# Antibody mutations against a DUF59 domain-containing protein

The target, a DUF59 domain-containing protein from Thermoprotei: MSKEELISRVVNVLKTIYDPEIPINIYDLGLIYRVDVDESNVVYIDMTLTTPACPITVFVVQQVINYVRGVEGVKDVKVNITFNPPWNPSMMTKEGRERFKQLFGYDIVEEYLKSSRSGSPNAR

The starting antibody, numbered sequentially along VH and VL: VH: QVQLVESGPALVKPTQTLTLTCSFSGFSLSDPGIGISWIRQPPGKALEWLALINHNDHKRYSSSLKTRLTISKDTSKSQVVLTMTNMDPVDTATYYCARKVLDIGSIAFYFDLWGRGTLVTVSS VL: QPVLTQPPSASGTPGQRVTISCSGSSSLTGFHRVSWYQQVPGTAPKLLIYGSDKRPSGVPDRFSGSKSATSASLAISGLQSEDEADYYCAALDFSLNPSWVFGGGTKLTVL

The two are predicted to dock like this:
């Protein structure tokens, strides 16, 4: 199995893991910064969280570990939690933005960009 | 000065249509992530959400009341209007309009500003 | 129908810490960042907490919020007589269309 095929299977599994408070999967929310596979089929995942001090985030990280470890051909999984860069809405996939629009009636990325142009303190 | 003011108070008869107007000042519905919601409170009872209109005219309604509710806005008058058909004595309540905001960085929605409320009495 | 459940009443003496709970019904997507509102009788509700734990400008720091997977909590430290009010939690429910749900309210009495 090629590295690219294994990464694709891992990404598909990550799309089945949902944020516990927002019904959008963690990959489409843009919480997964990197998926890589070494020569021994160990998977490396850099990910972030929208609320770094929330106890519920341990549950999400455990789901990532358990679900990715269950992918055929994966030997092991290493997860690194990082907040650099800080998350922002522009990191969402097109599918995540569309899901947000279905739920809340507008495109969060467009609202984020408008805040940047208007000089809002939260535009960064 | 930022404020919301509901029309009324009102006395309506059963089966009549209620029309309430929320007049707002000190902010714009064109601001990112802003909306206006209607929330009611029967005497001595809990708050009940009724409807929302977003800055981009996207609308949401309480599922139990949606066949009776219409929300609209008139940006030229800085007003939001709620219409509720087929009024019944159980609809007697204080009706509030409230500003809905979005904290983009944490994806949190909340009501940061409330009108004083207006009493609507439905009696035969 | 999704509900947020609060105890109907709570009490404390001045200077104490009081907590008010808010729990969602069996819906897994019944929460989207809890907010808390204070309502002094005869007045409109006032925002105390948004995003489960964030306090807007002008709200005293003795008010704090927290959330776990299925419940949220409002804490009031250094209880004062002016804190006597009704307290409501609110959240978005995703079980049907996104809609706001309010808890039943908690009447806080300061003894």
């Amino acid at each position: 199995m090629s590295k690219e095929e294994l990464i694709s299977r891992v990404v598909n599994v990550l799309k089945t893991i949902y944020d516990p408070e927002i019904p959008i999967n963690i990959y489409d929310l843009g919480l997964i910064y990197r998926v890589d596979v070494d020569e021994s089929n160990v998977v490396y995942i850099d990910m972030t969280l929208t609320t770094p001090a929330c106890p519920i985030t341990v549950f999400v990280v455990q789901q990532v570990i358990n679900y990715v470890r269950g992918v055929e051909g994966v030997k092991d999984v290493k997860v690194n939690i990082t907040f650099n860069p800080p998350w922002n809405p522009s990191m969402m996939t097109k599918e995540g933005r569309e899901r947000f629009k279905q739920l809340f009636g507008y495109d969060i990325v467009e609202e984020y960009l408008k805040s940047s142009r208007s000089g809002s303190p939260n535009a960064r | 000065q930022v404020q919301l003011v509901e029309s009324g108070p009102a006395l309506v008869k059963p089966t009549q249509t209620l029309t309430l107007t929320c007049s707002f000042s000190g902010f714009s519905l064109s601001d990112p992530g802003i909306g206006i919601s209607w929330i009611r409170q029967p005497p001595g009872k809990a708050l009940e959400w009724l409807a929302l209109i977003n800055h981009n005219d996207h609308k949401r309604y309480s599922s139990s009341l949606k066949t009776r509710l219409t929300i609209s806005k008139d940006t030229s008058k800085s007003q939001v209007v709620l219409t509720m058909t087929n009024m019944d004595p159980v609809d007697t309540a204080t009706y509030y309009c409230a500003r809905k905001v979005l904290d983009i960085g944490s994806i949190a929605f909340y009501f940061d500003l409330w009108g004083r409320g207006t009493l609507v009495t439905v009696s035969s | 129908q999704p509900v947020l459940t609060q105890p109907p009443s709570a009490s404390g003496t001045p200077g104490q810490r009081v907590t008010i709970s808010c729990s969602g019904s069996s819906s897994l997507t019944g929460f989207h960042r809890v907010s808390w509102y204070q309502q002094v009788p005869g007045t409109a509700p006032k925002l105390l907490i948004y995003g489960s734990d964030k306090r807007p400008s002008g709200v005293p720091d003795r008010f704090s919020g927290s959330k776990s997977a299925t419940s949220a909590s409002l804490a009031i430290s250094g209880l004062q007589s002016e804190d006597e009010a009704d307290y409501y939690c609110a959240a978005l429910d995703f079980s049907l269309n996104p809609s706001w749900v309010f808890g039943g309210g908690t009447k806080l009495t300061v003894l």

Every structure and binding outcome here is predicted rather than measured.

## Step 1: VL F31->A

Q: VL F31, in CDR-L1, only grazes target E21. Does VL F31->A reduce the predicted hold?

A: Yes, the hold is reduced. Alanine grazes target E21 too, so the contacts leave the loss unexplained.

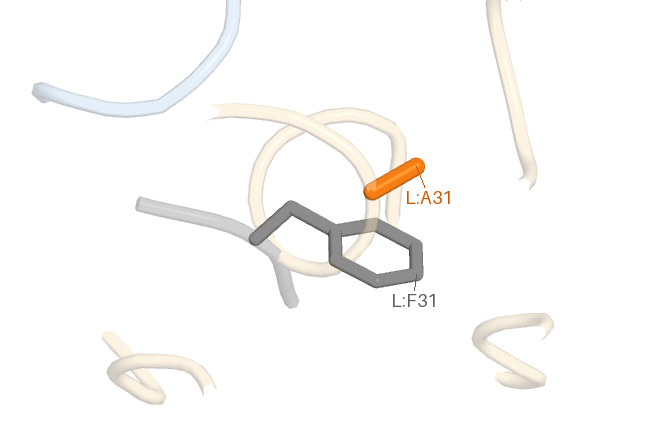
VL F31->A, with the old binder overlaid on the new pose (old side chain gray, new orange; target residues, blue elsewhere, are too distant to draw). Each close-up shows one of several predicted models, with close polar atoms joined by dashes; the text counts only contacts that most of the models share.

## Step 2: VH I104->F

Q: VH I104, in CDR-H3, rests against target P89, E111 and Y112. What is the predicted consequence of VH I104->F?

A: Enhanced binding, making this the parent sequence. Phenylalanine keeps those partners and adds target I108 and N122. Its broad ring probably covers this partly hydrophobic surface more fully.

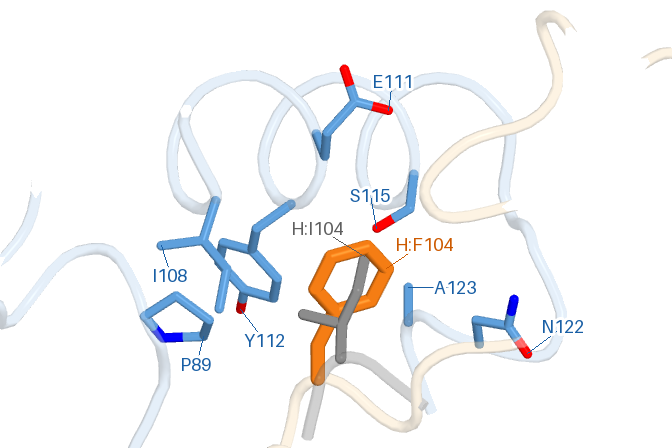
VH I104->F among target P89, I108, E111, Y112 and N122.

## Step 3: VH R60->H and VH D103->N

Q: VH R60, in CDR-H2, hydrogen-bonds to the target L103 backbone, while VH D103 brushes target N122. Any predicted penalty from these mutations?

A: Yes, a penalty. Histidine lies against target F104 without that bond, perhaps lacking arginine's reach. Asparagine only skims target N122 and R124. Either mutation could be responsible.

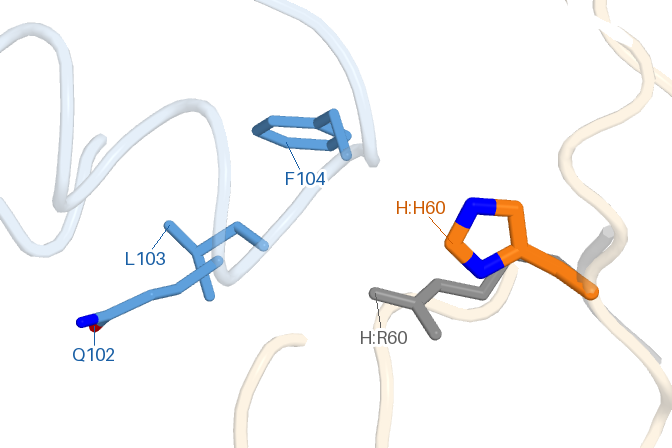
VH R60->H near target Q102, L103 and F104.

## Step 4: VH G105->F and VL F31->L

Q: VH G105 hardly reaches target T50 and W87, and VL F31 now makes a backbone hydrogen bond to target E21. Do these mutations weaken or strengthen the predicted grip?

A: They strengthen it, and both join the parent sequence. VH F105 settles against target N88 and Y112, while VL L31 has no lasting contact. The added ring plausibly helps, though its effect is not isolated.

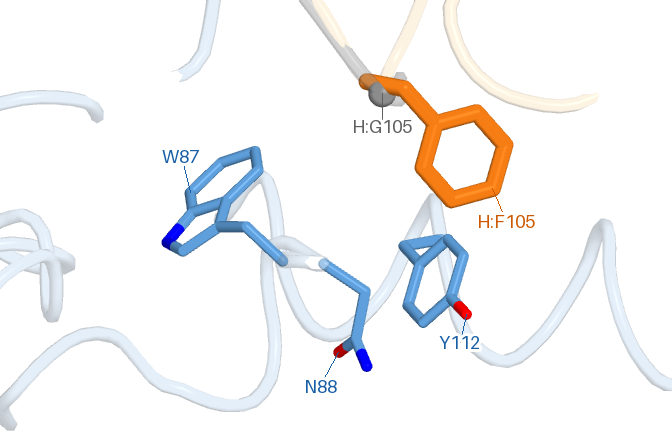
VH G105->F beside target W87, N88 and Y112.

## Step 5: VH P32->L

Q: VH P32, in CDR-H1, sits against target E111, K114 and S115. Does VH P32->L loosen the modelled hold?

A: Yes, it loosens. Leucine retains only target S115. Proline's compact, rigid ring may seat the loop better against this helix.

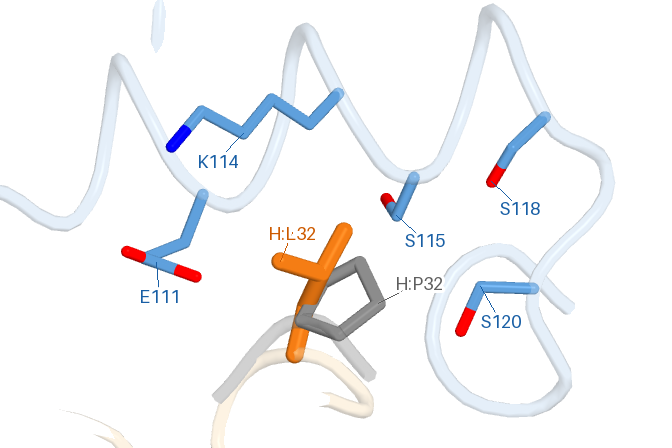
VH P32->L near target E111, K114 and S115.

## Step 6: VH L102->R

Q: VH L102 nestles against target Y106 and I108. What does VH L102->R mean for predicted binding?

A: Greatly reduced binding. No reliable pose emerges, so the new contacts are unknown. Burying a charge among hydrophobic side chains is the likely problem.

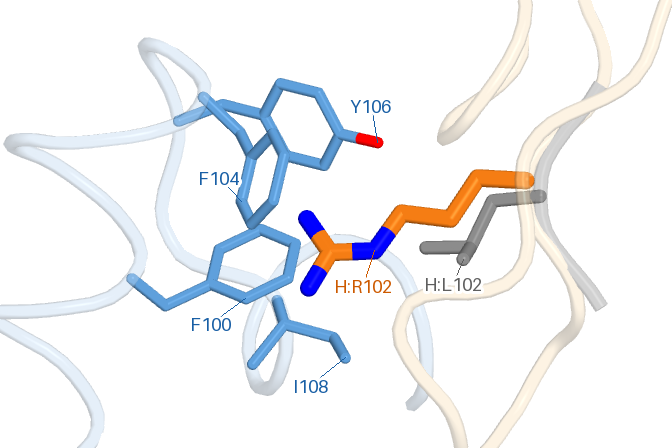
VH L102->R, overlaid on the earlier pose, with target F100, F104, Y106 and I108.

## Step 7: VH N54->F and VH F104->M

Q: VH N54 hydrogen-bonds to the target F104 backbone and touches target Y106. VH F104 spans target P89, I108, E111, Y112 and S115. Any computed penalty from this pair?

A: Yes, a large one. VH F54 still meets target Y106, but its ring cannot supply the hydrogen bond. Methionine gains target N122 while losing P89, I108 and S115. Both losses may contribute.

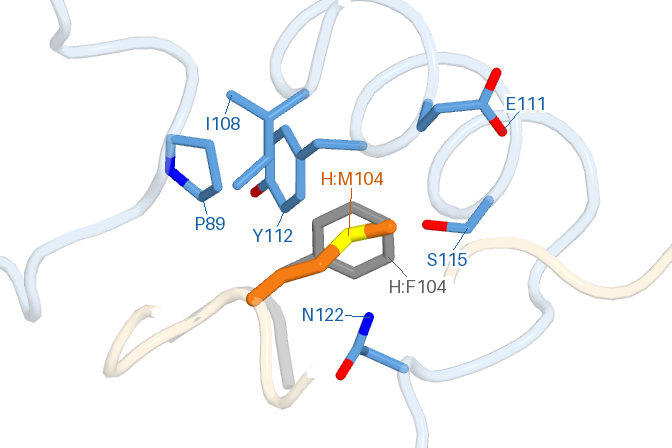
VH F104->M among target P89, I108, E111 and Y112.

## Step 8: VH R60->T and VH I107->V

Q: VH R60 hydrogen-bonds to the backbone of target Q102 and L103, and VH I107 leans on target I22 and W87. Is the predicted grip weaker or stronger with these mutations?

A: Weaker. Valine keeps both partners and adds target I108, whereas the short threonine makes no stable contact. Losing arginine's bonds is the likelier cause, echoing step 3, though neither step isolates it.

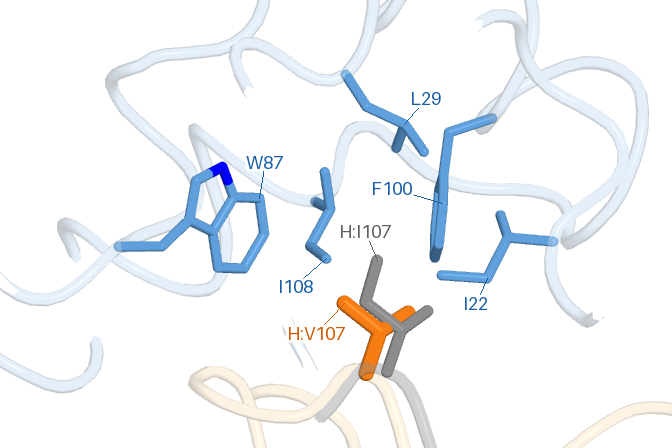
VH I107->V near target I22, W87 and I108.

## Step 9: VH G33->S and VH F104->W

Q: The VH G33 backbone hydrogen-bonds to target E111, and VH F104 covers target P89, I108, E111, Y112 and S115. Do these mutations reduce the expected hold?

A: Yes, it drops. Serine loses the bond, tryptophan loses target S115, and VH N54 lets go of target F104 and Y106. Extra bulk at either position may shift the loops.

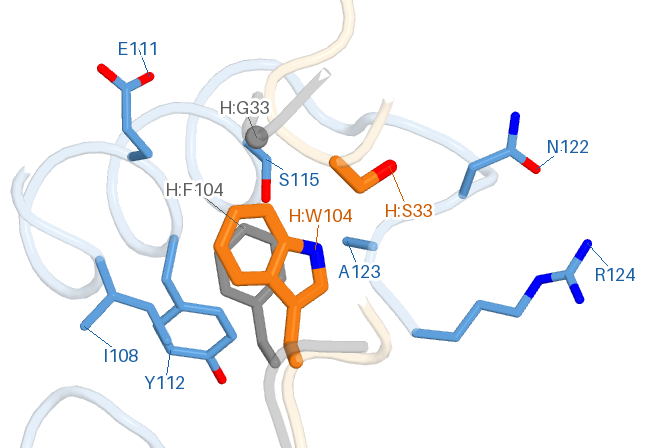
VH F104->W and VH G33->S near target I108, E111, Y112 and N122.

## Step 10: VL R33->Y

Q: VL R33 forms salt bridges with target D19 and E21 and touches target I22. How does VL R33->Y affect predicted binding?

A: Binding is reduced. Tyrosine hydrogen-bonds to target E21 and T50 but cannot form salt bridges. This acidic loop probably prefers a positive partner.

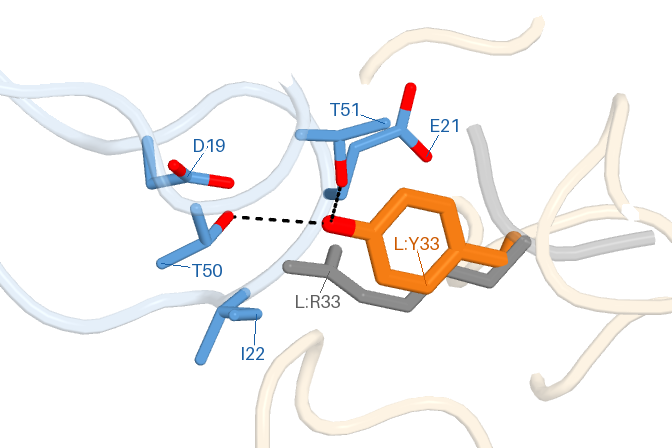
VL R33->Y facing target D19, E21, I22 and T50.

## Step 11: VH N56->D and VH F109->L

Q: VH N56 hydrogen-bonds to the target G105 backbone, and VH F109 lies against target F100 and F104. Any modelled penalty here?

A: Yes, a heavy one. Aspartate loses the bond and puts negative charge near target E111, while leucine keeps only target F104. Repulsion and poorer aromatic packing may both matter.

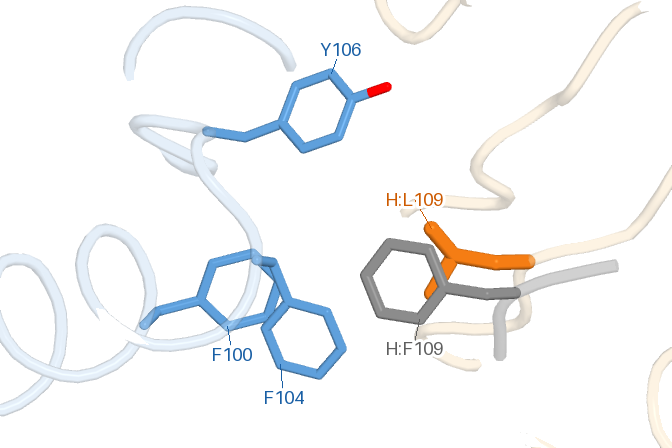
VH F109->L beside target F100, F104 and Y106.

## Step 12: VL H32->Y

Q: VL H32 touches target E21 and hydrogen-bonds to target T51. Does VL H32->Y weaken or strengthen the predicted grip?

A: Neither, it is essentially unchanged, and the parent sequence keeps histidine. Tyrosine instead meets target P20, C54 and I56 and bonds to the T57 backbone, apparently an even trade.

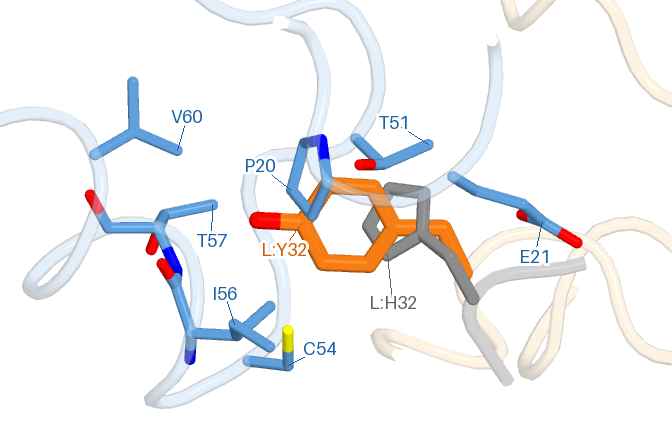
VL H32->Y among target P20, T51, C54, I56 and T57.

## Step 13: VH N56->K and VH I107->L

Q: VH N56 bonds to the target G105 backbone, and VH I107 contacts target I22 and W87. Do these mutations reduce the computed hold?

A: No, it becomes firmer, and both enter the parent sequence. Leucine keeps the same partners. Lysine gives up the bond and only brushes the target, including E110 and E111. Charge attraction or a better leucine fit could explain the gain, but the contacts do not settle it.

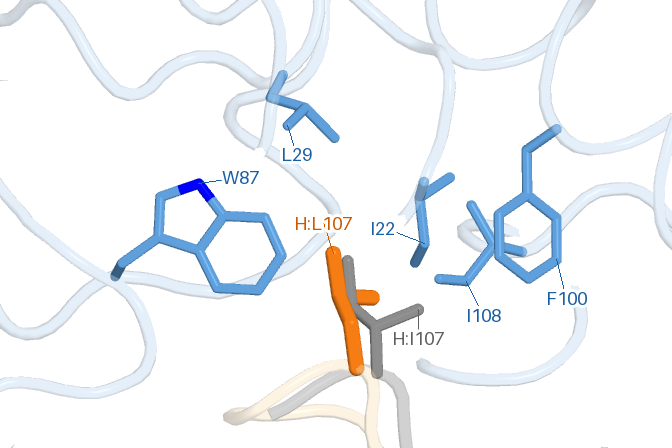
VH I107->L near target I22, W87 and F100.

## Step 14: VH F104->L and VL R33->K

Q: VH F104 contacts target P89, I108, E111, Y112, S115 and N122, while VL R33 pairs with target D19 and E21. What is the predicted consequence of these mutations?

A: Much reduced binding. Leucine loses target P89, Y112 and S115, and lysine keeps only the salt bridge to target E21. Each probably covers its site less fully, though their effects cannot be separated.

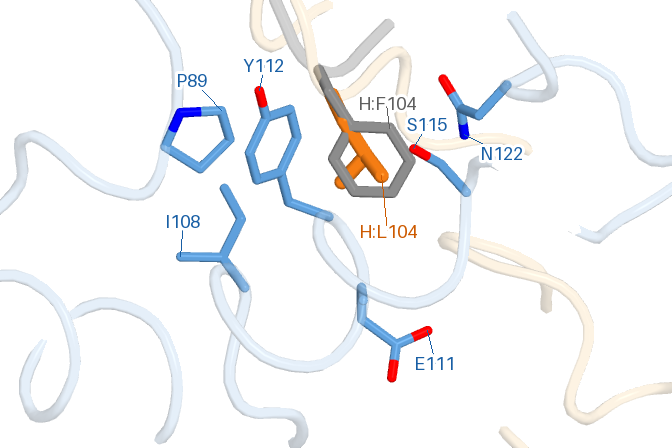
VH F104->L among target P89, I108, E111 and Y112.

## What the target wants

The best design comes from step 13 and carries VH N56->K, I104->F, G105->F and I107->L, plus VL F31->L. It has a confidently modelled interface and is predicted to bind far better than the start.

Its sequence: VH: QVQLVESGPALVKPTQTLTLTCSFSGFSLSDPGIGISWIRQPPGKALEWLALINHKDHKRYSSSLKTRLTISKDTSKSQVVLTMTNMDPVDTATYYCARKVLDFFSLAFYFDLWGRGTLVTVSS VL: QPVLTQPPSASGTPGQRVTISCSGSSSLTGLHRVSWYQQVPGTAPKLLIYGSDKRPSGVPDRFSGSKSATSASLAISGLQSEDEADYYCAALDFSLNPSWVFGGGTKLTVL

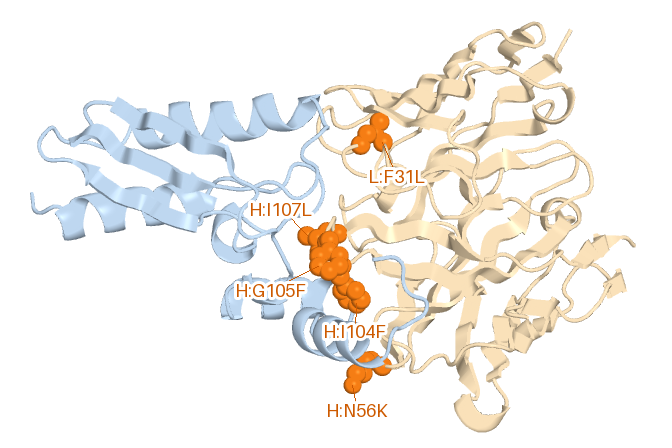
The final complex, with the target pale blue, the binder pale orange and mutated side chains as orange spheres.

The predictions favor a hydrophobic CDR-H3: phenylalanine at VH 104 against target P89, I108 and Y112, and leucine at VH 102 against target I108. With less direct support, they favor phenylalanine at VH 105 and 109 and leucine at VH 107.

Around this core, they favor VL R33 for target D19 and E21, compact VH P32 and G33 beside target E111, and VH N54 and R60 for hydrogen bonds to the target backbone. VL 32 accepts histidine or tyrosine.

They disfavor arginine at VH 102 and loss of the charge at VL 33. Paired mutations also caution against aspartate at VH 56, shorter side chains at VH 60, and methionine, leucine or tryptophan in place of VH F104.